Tuning an antibody Fv against CueR

The target is CueR, a bacterial HTH-type transcriptional regulator: MNIGMVASESGLPAKTIRYYEDIGLITPSRLENGYRSYNQQDAEKLRFLQRARSLGFSIEDCRKLLSLYEDKNRASADVKAVARKHLGKVEQKIRELESLRGTLNELVKCCHGDDRPDCPIINDLTGKEA

The starting binder is an antibody Fv: VH: QVQLQESGPGLVKPSETLSLTCTVSGFPVSLDVWHWVRQAPGKGLEWLGVIYPTGRTTYNTPFTSRLTISVDTSKNQFSLKLSSVTAADTAVYYCARREITYFDHWGQGTLVTVSS VL: EIVLTQSPDFQSVTPKEKVTITCRASQSVDDDLHWYQQKPDQSPKLLIKHASTLESGIPSRFSGSGSGTDFTLTINSLEAEDAATYYCQQDDDGLWTFGQGTKLEIK

Here is the predicted structure of the unmutated complex.
Amino acid sequence: MNIGMVASESGLPAKTIRYYEDIGLITPSRLENGYRSYNQQDAEKLRFLQRARSLGFSIEDCRKLLSLYEDKNRASADVKAVARKHLGKVEQKIRELESLRGTLNELVKCCHGDDRPDCPIINDLTGKEA
Amino acid sequence: QVQLQESGPGLVKPSETLSLTCTVSGFPVSLDVWHWVRQAPGKGLEWLGVIYPTGRTTYNTPFTSRLTISVDTSKNQFSLKLSSVTAADTAVYYCARREITYFDHWGQGTLVTVSS
Amino acid sequence: EIVLTQSPDFQSVTPKEKVTITCRASQSVDDDLHWYQQKPDQSPKLLIKHASTLESGIPSRFSGSGSGTDFTLTINSLEAEDAATYYCQQDDDGLWTFGQGTKLEIK
């Protein structure tokens, strides 16, 4: 696979894939002409990185997780610890988004959507109702 | 958690070599991509060069003959040497870490004055 | 080499105003354009990455837009602490360049 094919398959921009190679998260083979050649394992690591980064894992967390994935003697407790720490951050963000969703849902139900000046959406965004 | 700190002489004589060191804390210098950027007094930012974990370097075109960037993994540092300096090389020098295409961590900067 | 040209070079602004700074690239950089804030005697600080993505910890009054060659940084309700110089930055196949800077001062 060339870089364009693996970018499409992983959902990562080519510059991001080159950066991950530069910092040692992946190590593609080189063809005789110097072009990068990505195998199935490279593509799997890139998809893992794309998903982990989209979930908010830092590059440092991703490096640790990939190291643990490749370590045949890894303790599953180490992988669970990294994931559990990040889960706490994600759960907090979910609670914030659920609160926002609830507010918006009530405002949409209450807003008449016409030329009248009273709109609970504006009142809530200004912080006037408790 | 990653911190960068520049160090080196604040005064360098014309024609000599400017030598600076960036000390990296909270992350191994051998595992990331490190840059030097400078800013002449009252002027904008100018990119100097980059060093990769492999030891490969790339330098901005005006500096290719004068600039050397290197890594000392035992001290967790990377360094800049700029030879044959003139007054035009007077600037604040920053070390920086790059994530993908942008600089997410910067040192505090150190002023280097080139003067007799 | 891609040249980044910012406008204006300097702007005197009043608190609470909306401020717009532009950056024009000499060739398309897609969305690989980033914005930095530099206060006097401080190092640059990343504000916006990839044209429009706000860096963590940056106030929501900052926003970015654009793609290709024309980009905009907007401060929707200026605060006194926003007096600084602002830079756009791109990379072009391993060469990093910055705009010349836009200095904002408070009236």
């Amino acid at each position: 696979m060339n870089i364009g094919m693996v970018a499409s398959e992983s959902g990562l921009p080519a510059k991001t894939i080159r950066y991950y190679e530069d910092i040692g998260l992946i190590t593609p083979s080189r063809l005789e002409n110097g072009y990068r050649s990505y195998n199935q394992q490279d593509a799997e690591k890139l998809r893992f990185l794309q998903r982990a980064r989209s979930l908010g894992f830092s590059i440092e967390d991703c490096r640790k997780l990939l190291s643990l994935y490749e370590d045949k003697n890894r303790a599953s407790a180490d992988v669970k610890a990294v994931a559990r720490k990040h889960l706490g951050k994600v759960e907090q963000k979910i609670r914030e988004l659920e609160s926002l969703r609830g507010t918006l849902n009530e405002l949409v139900k209450c807003c008449h959507g016409d030329d009248r000046p009273d709109c609970p959406i504006i009142n809530d965004l200004t912080g006037k109702e408790a | 958690q990653v911190q960068l700190q520049e160090s080196g002489p604040g005064l360098v004589k014309p024609s000599e070599t400017l030598s600076l060191t960036c000390t990296v804390s909270g992350f191994p210098v051998s595992l990331d991509v490190w840059h030097w950027v400078r800013q002449a007094p009252g002027k904008g930012l100018e990119w100097l060069g980059v060093i990769y974990p492999t030891g490969r370097t790339t330098y901005n075109t005006p500096f290719t003959s004068r600039l050397t960037i290197s890594v000392d993994t035992s001290k967790n540092q990377f360094s800049l040497k700029l030879s044959s300096v003139t007054a035009a090389d007077t600037a604040v020098y920053y070390c920086a870490r790059r994530e993908i295409t942008y600089f997410d961590h910067w040192g505090q900067g150190t002023l280097v004055t080139v003067s007799s | 080499e891609i040249v980044l040209t910012q406008s204006p070079d300097f702007q005197s602004v009043t608190p609470k105003e909306k401020v717009t700074i532009t950056c024009r690239a000499s060739q398309s950089v897609d969305d690989d354009l980033h914005w930095y804030q530099q206060k006097p005697d401080q190092s640059p600080k990343l504000l916006i990455k990839h044209a429009s993505t706000l860096e963590s910890g940056i106030p929501s009054r900052f926003s970015g837009s654009g793609s290709g060659t024309d980009f905009t940084l907007t401060i929707n309700s200026l605060e006194a602490e926003d007096a600084a110089t602002y830079y756009c930055q791109q990379d072009d196949d391993g060469l990093w360049t910055f705009g010349q800077g836009t200095k904002l001062e408070i009236k």

Binder residues are marked HC (heavy chain) or LC (light chain), with sequential numbering along each chain. Nothing here is measured in a lab: every structure and outcome is a computer prediction.

The site on CueR is mostly helical and rich in charge. Its Lys15, Arg53 and Arg63 are positive, its Asp22 and Glu60 are negative, and its Thr16, Tyr19 and Ile23 offer surfaces to pack against. Each trial mutates the parent, meaning the best design so far.

How would HC p.Ile100Glu with p.Thr101Ser change engagement with the target? In CDR-H3, Ile100 rests against CueR's Thr16 and Tyr19, and Thr101 against its Lys15. Predicted engagement weakens sharply, and the pair is dropped. The binder can no longer be placed reliably, so lost nonpolar packing is only a guess at the cause.

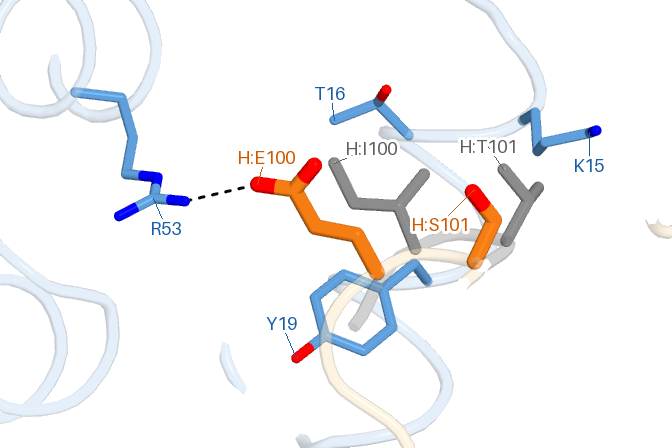
HC p.Ile100Glu and p.Thr101Ser, with old side chains in gray, new ones in orange, and CueR's Lys15, Thr16, Tyr19 and Arg53 in blue. In every panel, a dashed line is a polar contact in that particular model; the text goes by what most predictions agree on, which may be fewer bonds.

Consider HC p.Phe27Glu with p.Tyr52Trp, where Phe27 in CDR-H1 touches CueR's Glu60 and Tyr52 in CDR-H2 touches its Asp22. Does the pair raise, lower or preserve binding? It lowers predicted binding, and the parent stays. The modelled complex is too uncertain to read. An acid near Glu60 or a larger ring near Asp22 could each be responsible.

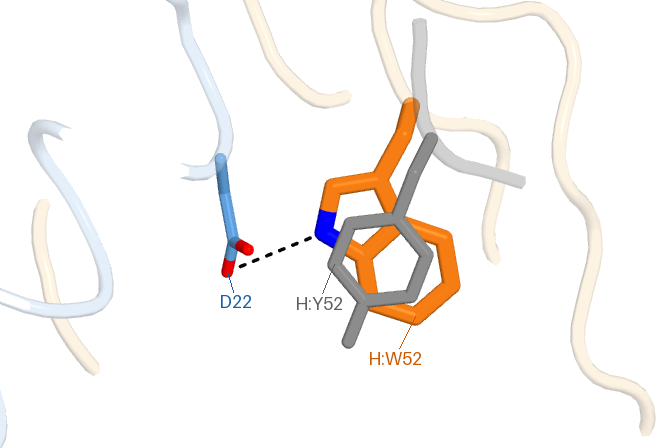
HC p.Tyr52Trp beside CueR's Asp22.

Does LC p.Trp96Thr help or harm binding? This CDR-L3 tryptophan has no consistent contact with the target. The mutation helps predicted binding and is carried forward. Threonine makes no consistent contact either, but HC Val33 now meets CueR's Tyr19, HC Phe27 leaves Glu60, and LC Asp91 trades its salt bridge to Lys15 for a backbone hydrogen bond. Removing the bulky ring may let the loops settle differently.

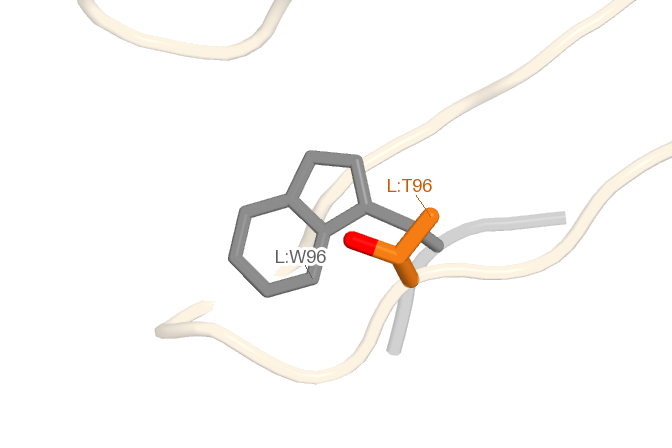
LC p.Trp96Thr, with no CueR residue near enough to draw.

What would HC p.Pro53Gly do to engagement? This CDR-H2 proline lies against CueR's Asp22 and Ile23. Computed engagement becomes much weaker, so proline stays. No dependable binding arrangement emerges. Glycine removes both a packing surface and a restraint on the backbone, and either loss could matter.

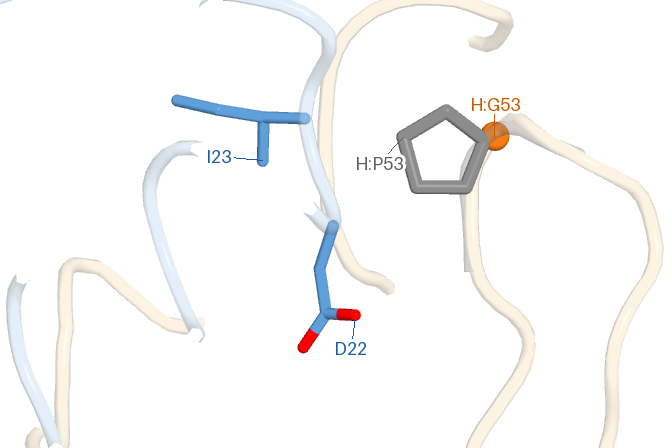
HC p.Pro53Gly beside CueR's Asp22 and Ile23.

Take HC p.Ile100Glu alone, replacing the side chain that covers CueR's Thr16 and Tyr19. Does binding rise, fall or hold? It falls in the prediction, and the mutation is dropped. Glutamate still touches Tyr19 and gains a salt bridge to CueR's Arg53, but it loses Thr16. HC Asp32 and Val33 also let go of Tyr19, and HC Thr101 of Lys15. The new charge pair apparently cannot repay the lost fit.

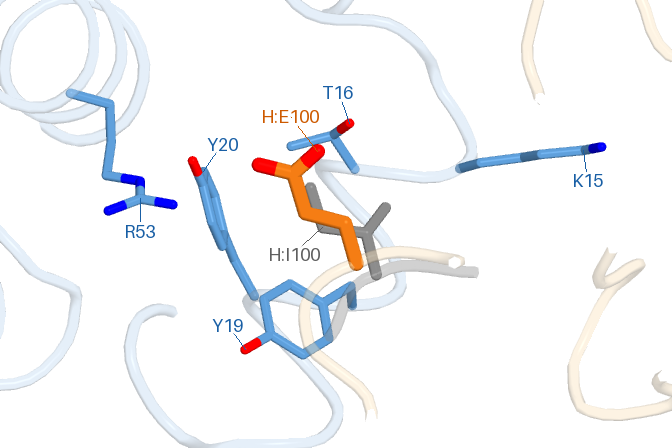
HC p.Ile100Glu among CueR's Lys15, Thr16, Tyr19, Tyr20 and Arg53.

Is HC p.Pro28Ser, at a CDR-H1 position with no lasting target contact, a help or a harm? Neither, really: predicted binding is about the same, and the parent stays. Serine also makes no lasting contact, although neighbouring HC Phe27 regains CueR's Glu60. This proline seems to contribute little.

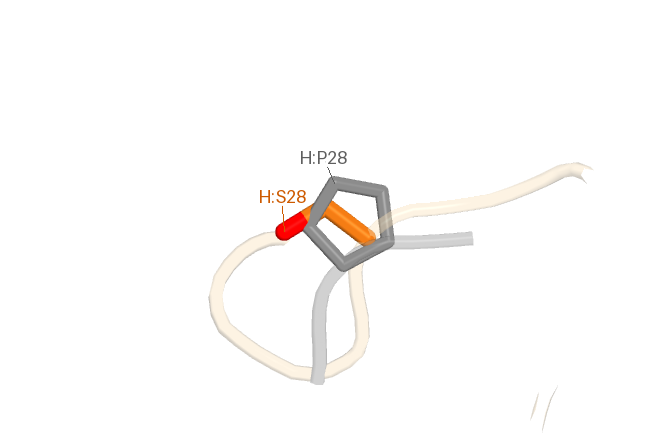
HC p.Pro28Ser, with no CueR residue within drawing range.

How would HC p.Ile100Glu with p.Thr101Ser change engagement in the current parent? The old residues still touch CueR's Thr16, Tyr19 and Lys15. The pair weakens modelled engagement and is set aside. Glutamate again reaches CueR's Arg53 while losing Thr16, and serine only grazes Lys15. LC Asp93 gains a salt bridge to CueR's Arg18, but HC Asp32 and Val33 lose Tyr19. Since glutamate alone does similar damage, serine's share is unclear.

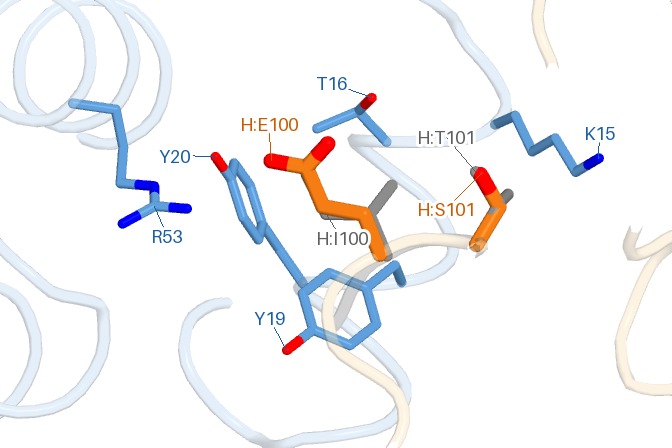
HC p.Ile100Glu and p.Thr101Ser near CueR's Lys15, Thr16, Tyr19 and Arg53, with the old binder laid onto the new pose.

Consider LC p.Asp91Tyr, at a CDR-L3 residue that makes a backbone hydrogen bond to CueR's Lys15. Is binding raised, lowered or preserved? Predicted binding is lowered, so aspartate stays. The hydrogen bond survives and LC Asp92 gains a salt bridge to Lys15, but HC Val33 loses CueR's Tyr19. The large ring may nudge the binder out of its fit.

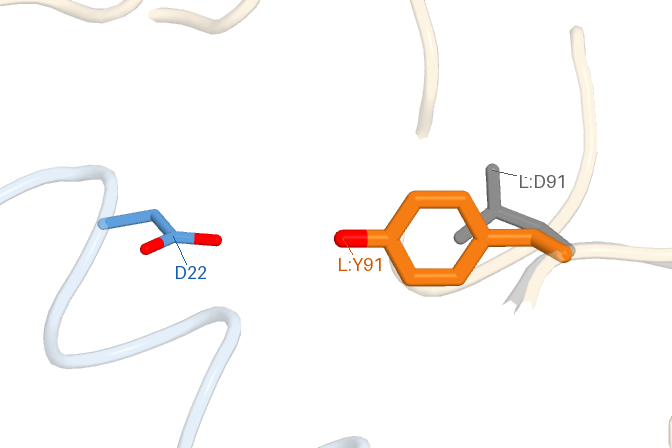
LC p.Asp91Tyr with CueR's Asp22.

Does HC p.Tyr52Glu help or harm, given that the tyrosine leans on CueR's Asp22? It greatly harms predicted binding and is dropped. The binder's position becomes too uncertain to assign contacts. Plausibly, the mutation both removes a packing ring and sets one negative charge against another.

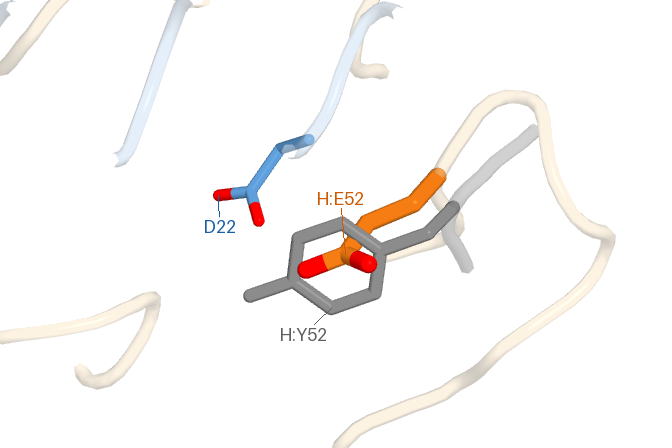
HC p.Tyr52Glu beside CueR's Asp22.

How would HC p.Pro53Ala alter engagement where proline meets CueR's Asp22 and Ile23? It weakens predicted engagement, and the parent stands. Alanine keeps Ile23 and forms a hydrogen bond with Asp22, backbone to backbone. Elsewhere, HC Asp32 and Val33 lose CueR's Tyr19, HC Glu99 loses its bridge to Arg53, and HC Arg56 approaches the target's similarly charged Arg30. Alanine costs less than glycine, which suggests that bulk, rigidity or both count here.

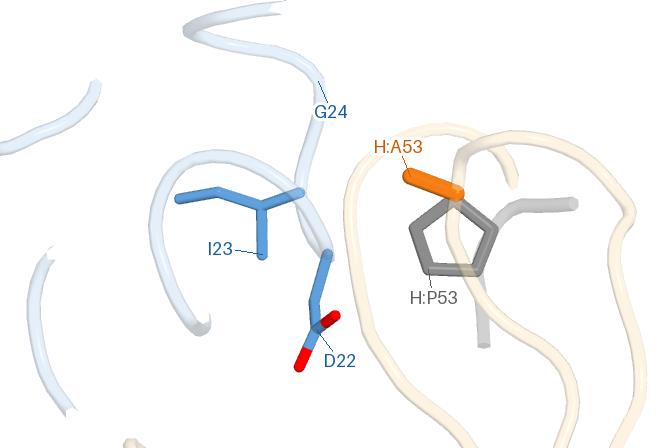
HC p.Pro53Ala beside CueR's Asp22, Ile23 and Gly24.

Take HC p.Asp32Asn, in CDR-H1, where aspartate hydrogen bonds to CueR's Tyr19. Does it raise, lower or preserve binding? It raises predicted binding and joins the parent. Asparagine gives up that bond and only brushes CueR's Ile23 and Glu60, while HC Phe27 settles against Glu60 and HC Glu99 against Tyr19. The likely benefit is the removal of a negative charge near the acidic Glu60.

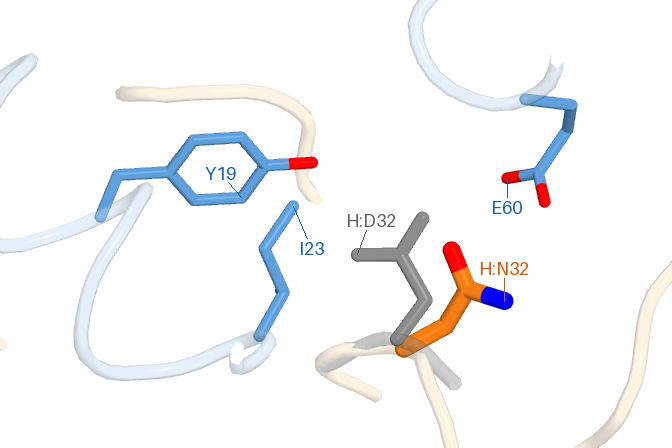
HC p.Asp32Asn among CueR's Tyr19, Ile23 and Glu60.

Would HC p.Leu31Phe help or harm? This CDR-H1 leucine lies along CueR's Arg63 and makes a backbone hydrogen bond to it. The mutation harms computed binding and is not kept. Phenylalanine retains both interactions, while HC Asn32 gains a hydrogen bond to CueR's Tyr19 and HC Glu99 touches its Ile59. LC Asp93 moves near the target's Asp22, a possible repulsion, but the contacts do not clearly explain the loss.

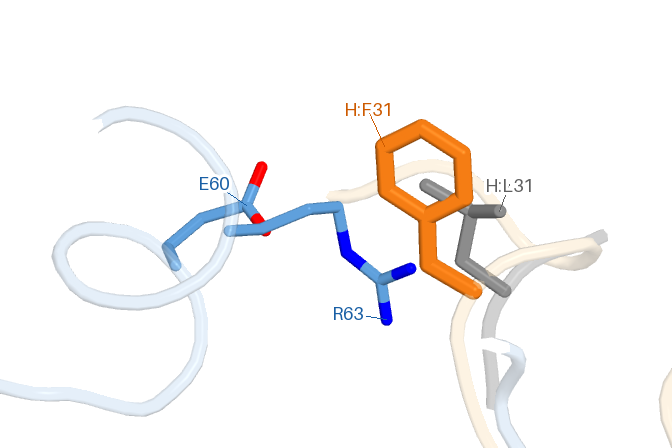
HC p.Leu31Phe beside CueR's Glu60 and Arg63.

How would HC p.Leu31Glu with p.Glu99Asp change engagement? Leu31 sits against CueR's Arg63, while Glu99 in CDR-H3 touches its Tyr19 and forms a salt bridge with its Arg53. Predicted engagement strengthens, and both mutations are carried forward. HC Glu31 keeps leucine's interactions and adds a salt bridge to Arg63. The shorter HC Asp99 holds Arg53 but leaves Tyr19. The added bridge is an appealing explanation, though neither mutation is tested alone.

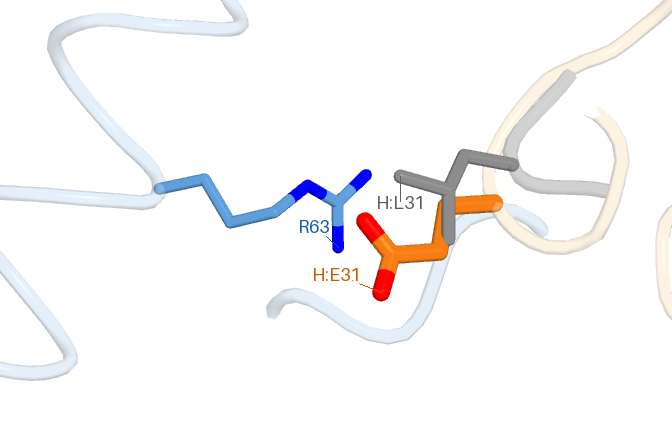
HC p.Leu31Glu beside CueR's Arg63.

Consider HC p.Thr101Val, at a residue that now only skims CueR's Lys15. Does binding rise, fall or hold? It is predicted to fall, so threonine stays. Valine skims Lys15 just as lightly, and the contacts offer no explanation. Because the two side chains are similar in shape, threonine's hydroxyl may matter to the loop.

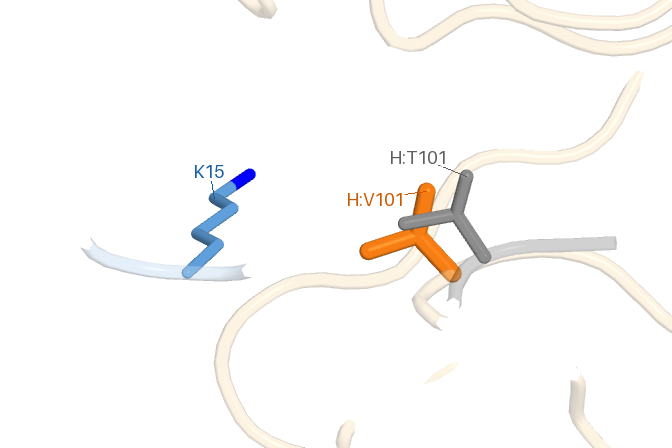
HC p.Thr101Val beside CueR's Lys15.

Does HC p.Glu31Lys with p.Val33Leu help or harm? In CDR-H1, Glu31 pairs with CueR's Arg63 and Val33 rests on its Tyr19. The pair severely harms predicted binding and is dropped. Lysine keeps the packing and backbone hydrogen bond, but the salt bridge gives way to two neighbouring positive charges. Leucine still touches Tyr19. Repulsion is the likelier cause, although leucine's extra bulk may contribute.

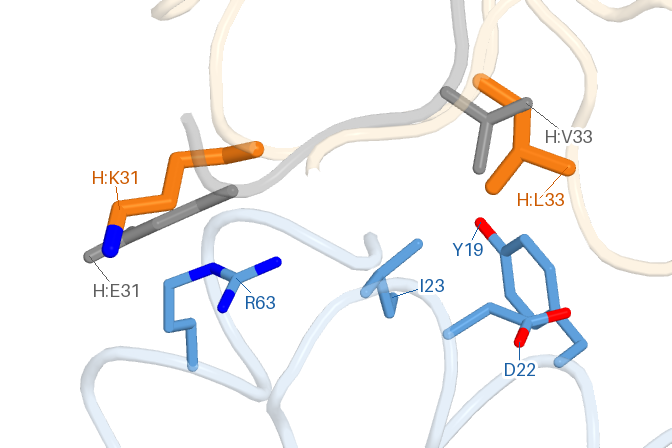
HC p.Glu31Lys and p.Val33Leu with CueR's Tyr19, Asp22, Ile23 and Arg63.

The best design carries LC p.Trp96Thr and HC p.Leu31Glu, p.Asp32Asn and p.Glu99Asp. Its predicted binding is far better than the starting design's, and its interface is modelled with moderate confidence.

Its sequence is: VH: QVQLQESGPGLVKPSETLSLTCTVSGFPVSENVWHWVRQAPGKGLEWLGVIYPTGRTTYNTPFTSRLTISVDTSKNQFSLKLSSVTAADTAVYYCARRDITYFDHWGQGTLVTVSS VL: EIVLTQSPDFQSVTPKEKVTITCRASQSVDDDLHWYQQKPDQSPKLLIKHASTLESGIPSRFSGSGSGTDFTLTINSLEAEDAATYYCQQDDDGLTTFGQGTKLEIK

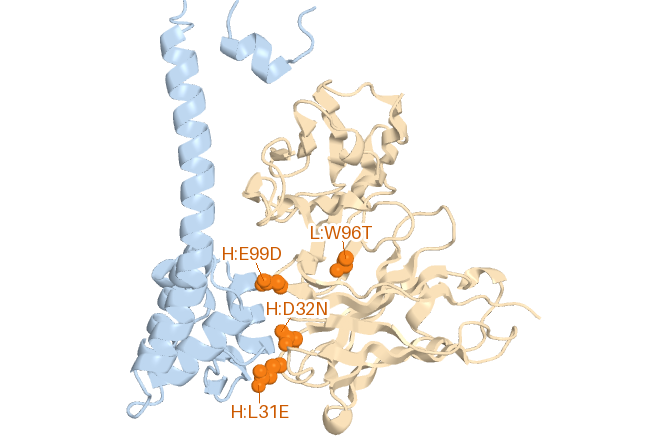
The whole final complex, with CueR in pale blue, the binder in pale orange and side chains that differ from the start as orange spheres.

The predictions favor a binder that matches CueR's charges. Acids at HC 31 and HC 99 meet the target's Arg63 and Arg53, LC Asp32 and Asp92 share its Lys15, and HC Arg97 pairs with its Glu60. Alongside these, they favor nonpolar and aromatic packing: HC Ile100 on CueR's Thr16 and Tyr19, HC Val33 on Tyr19, HC Tyr52 on Asp22, the rigid HC Pro53 on Asp22 and Ile23, and HC Phe27 on Glu60. In supporting positions, they prefer neutral asparagine at HC 32 and threonine at HC 101 and LC 96.

They disfavor acids at HC 32 and HC 52 near the target's own acids, an aromatic ring at HC 31 or LC 91, a smaller and more flexible residue at HC 53, and probably a positive charge facing CueR's Arg63. They also disfavor glutamate at HC 100, where a new salt bridge comes at the expense of the surrounding packing.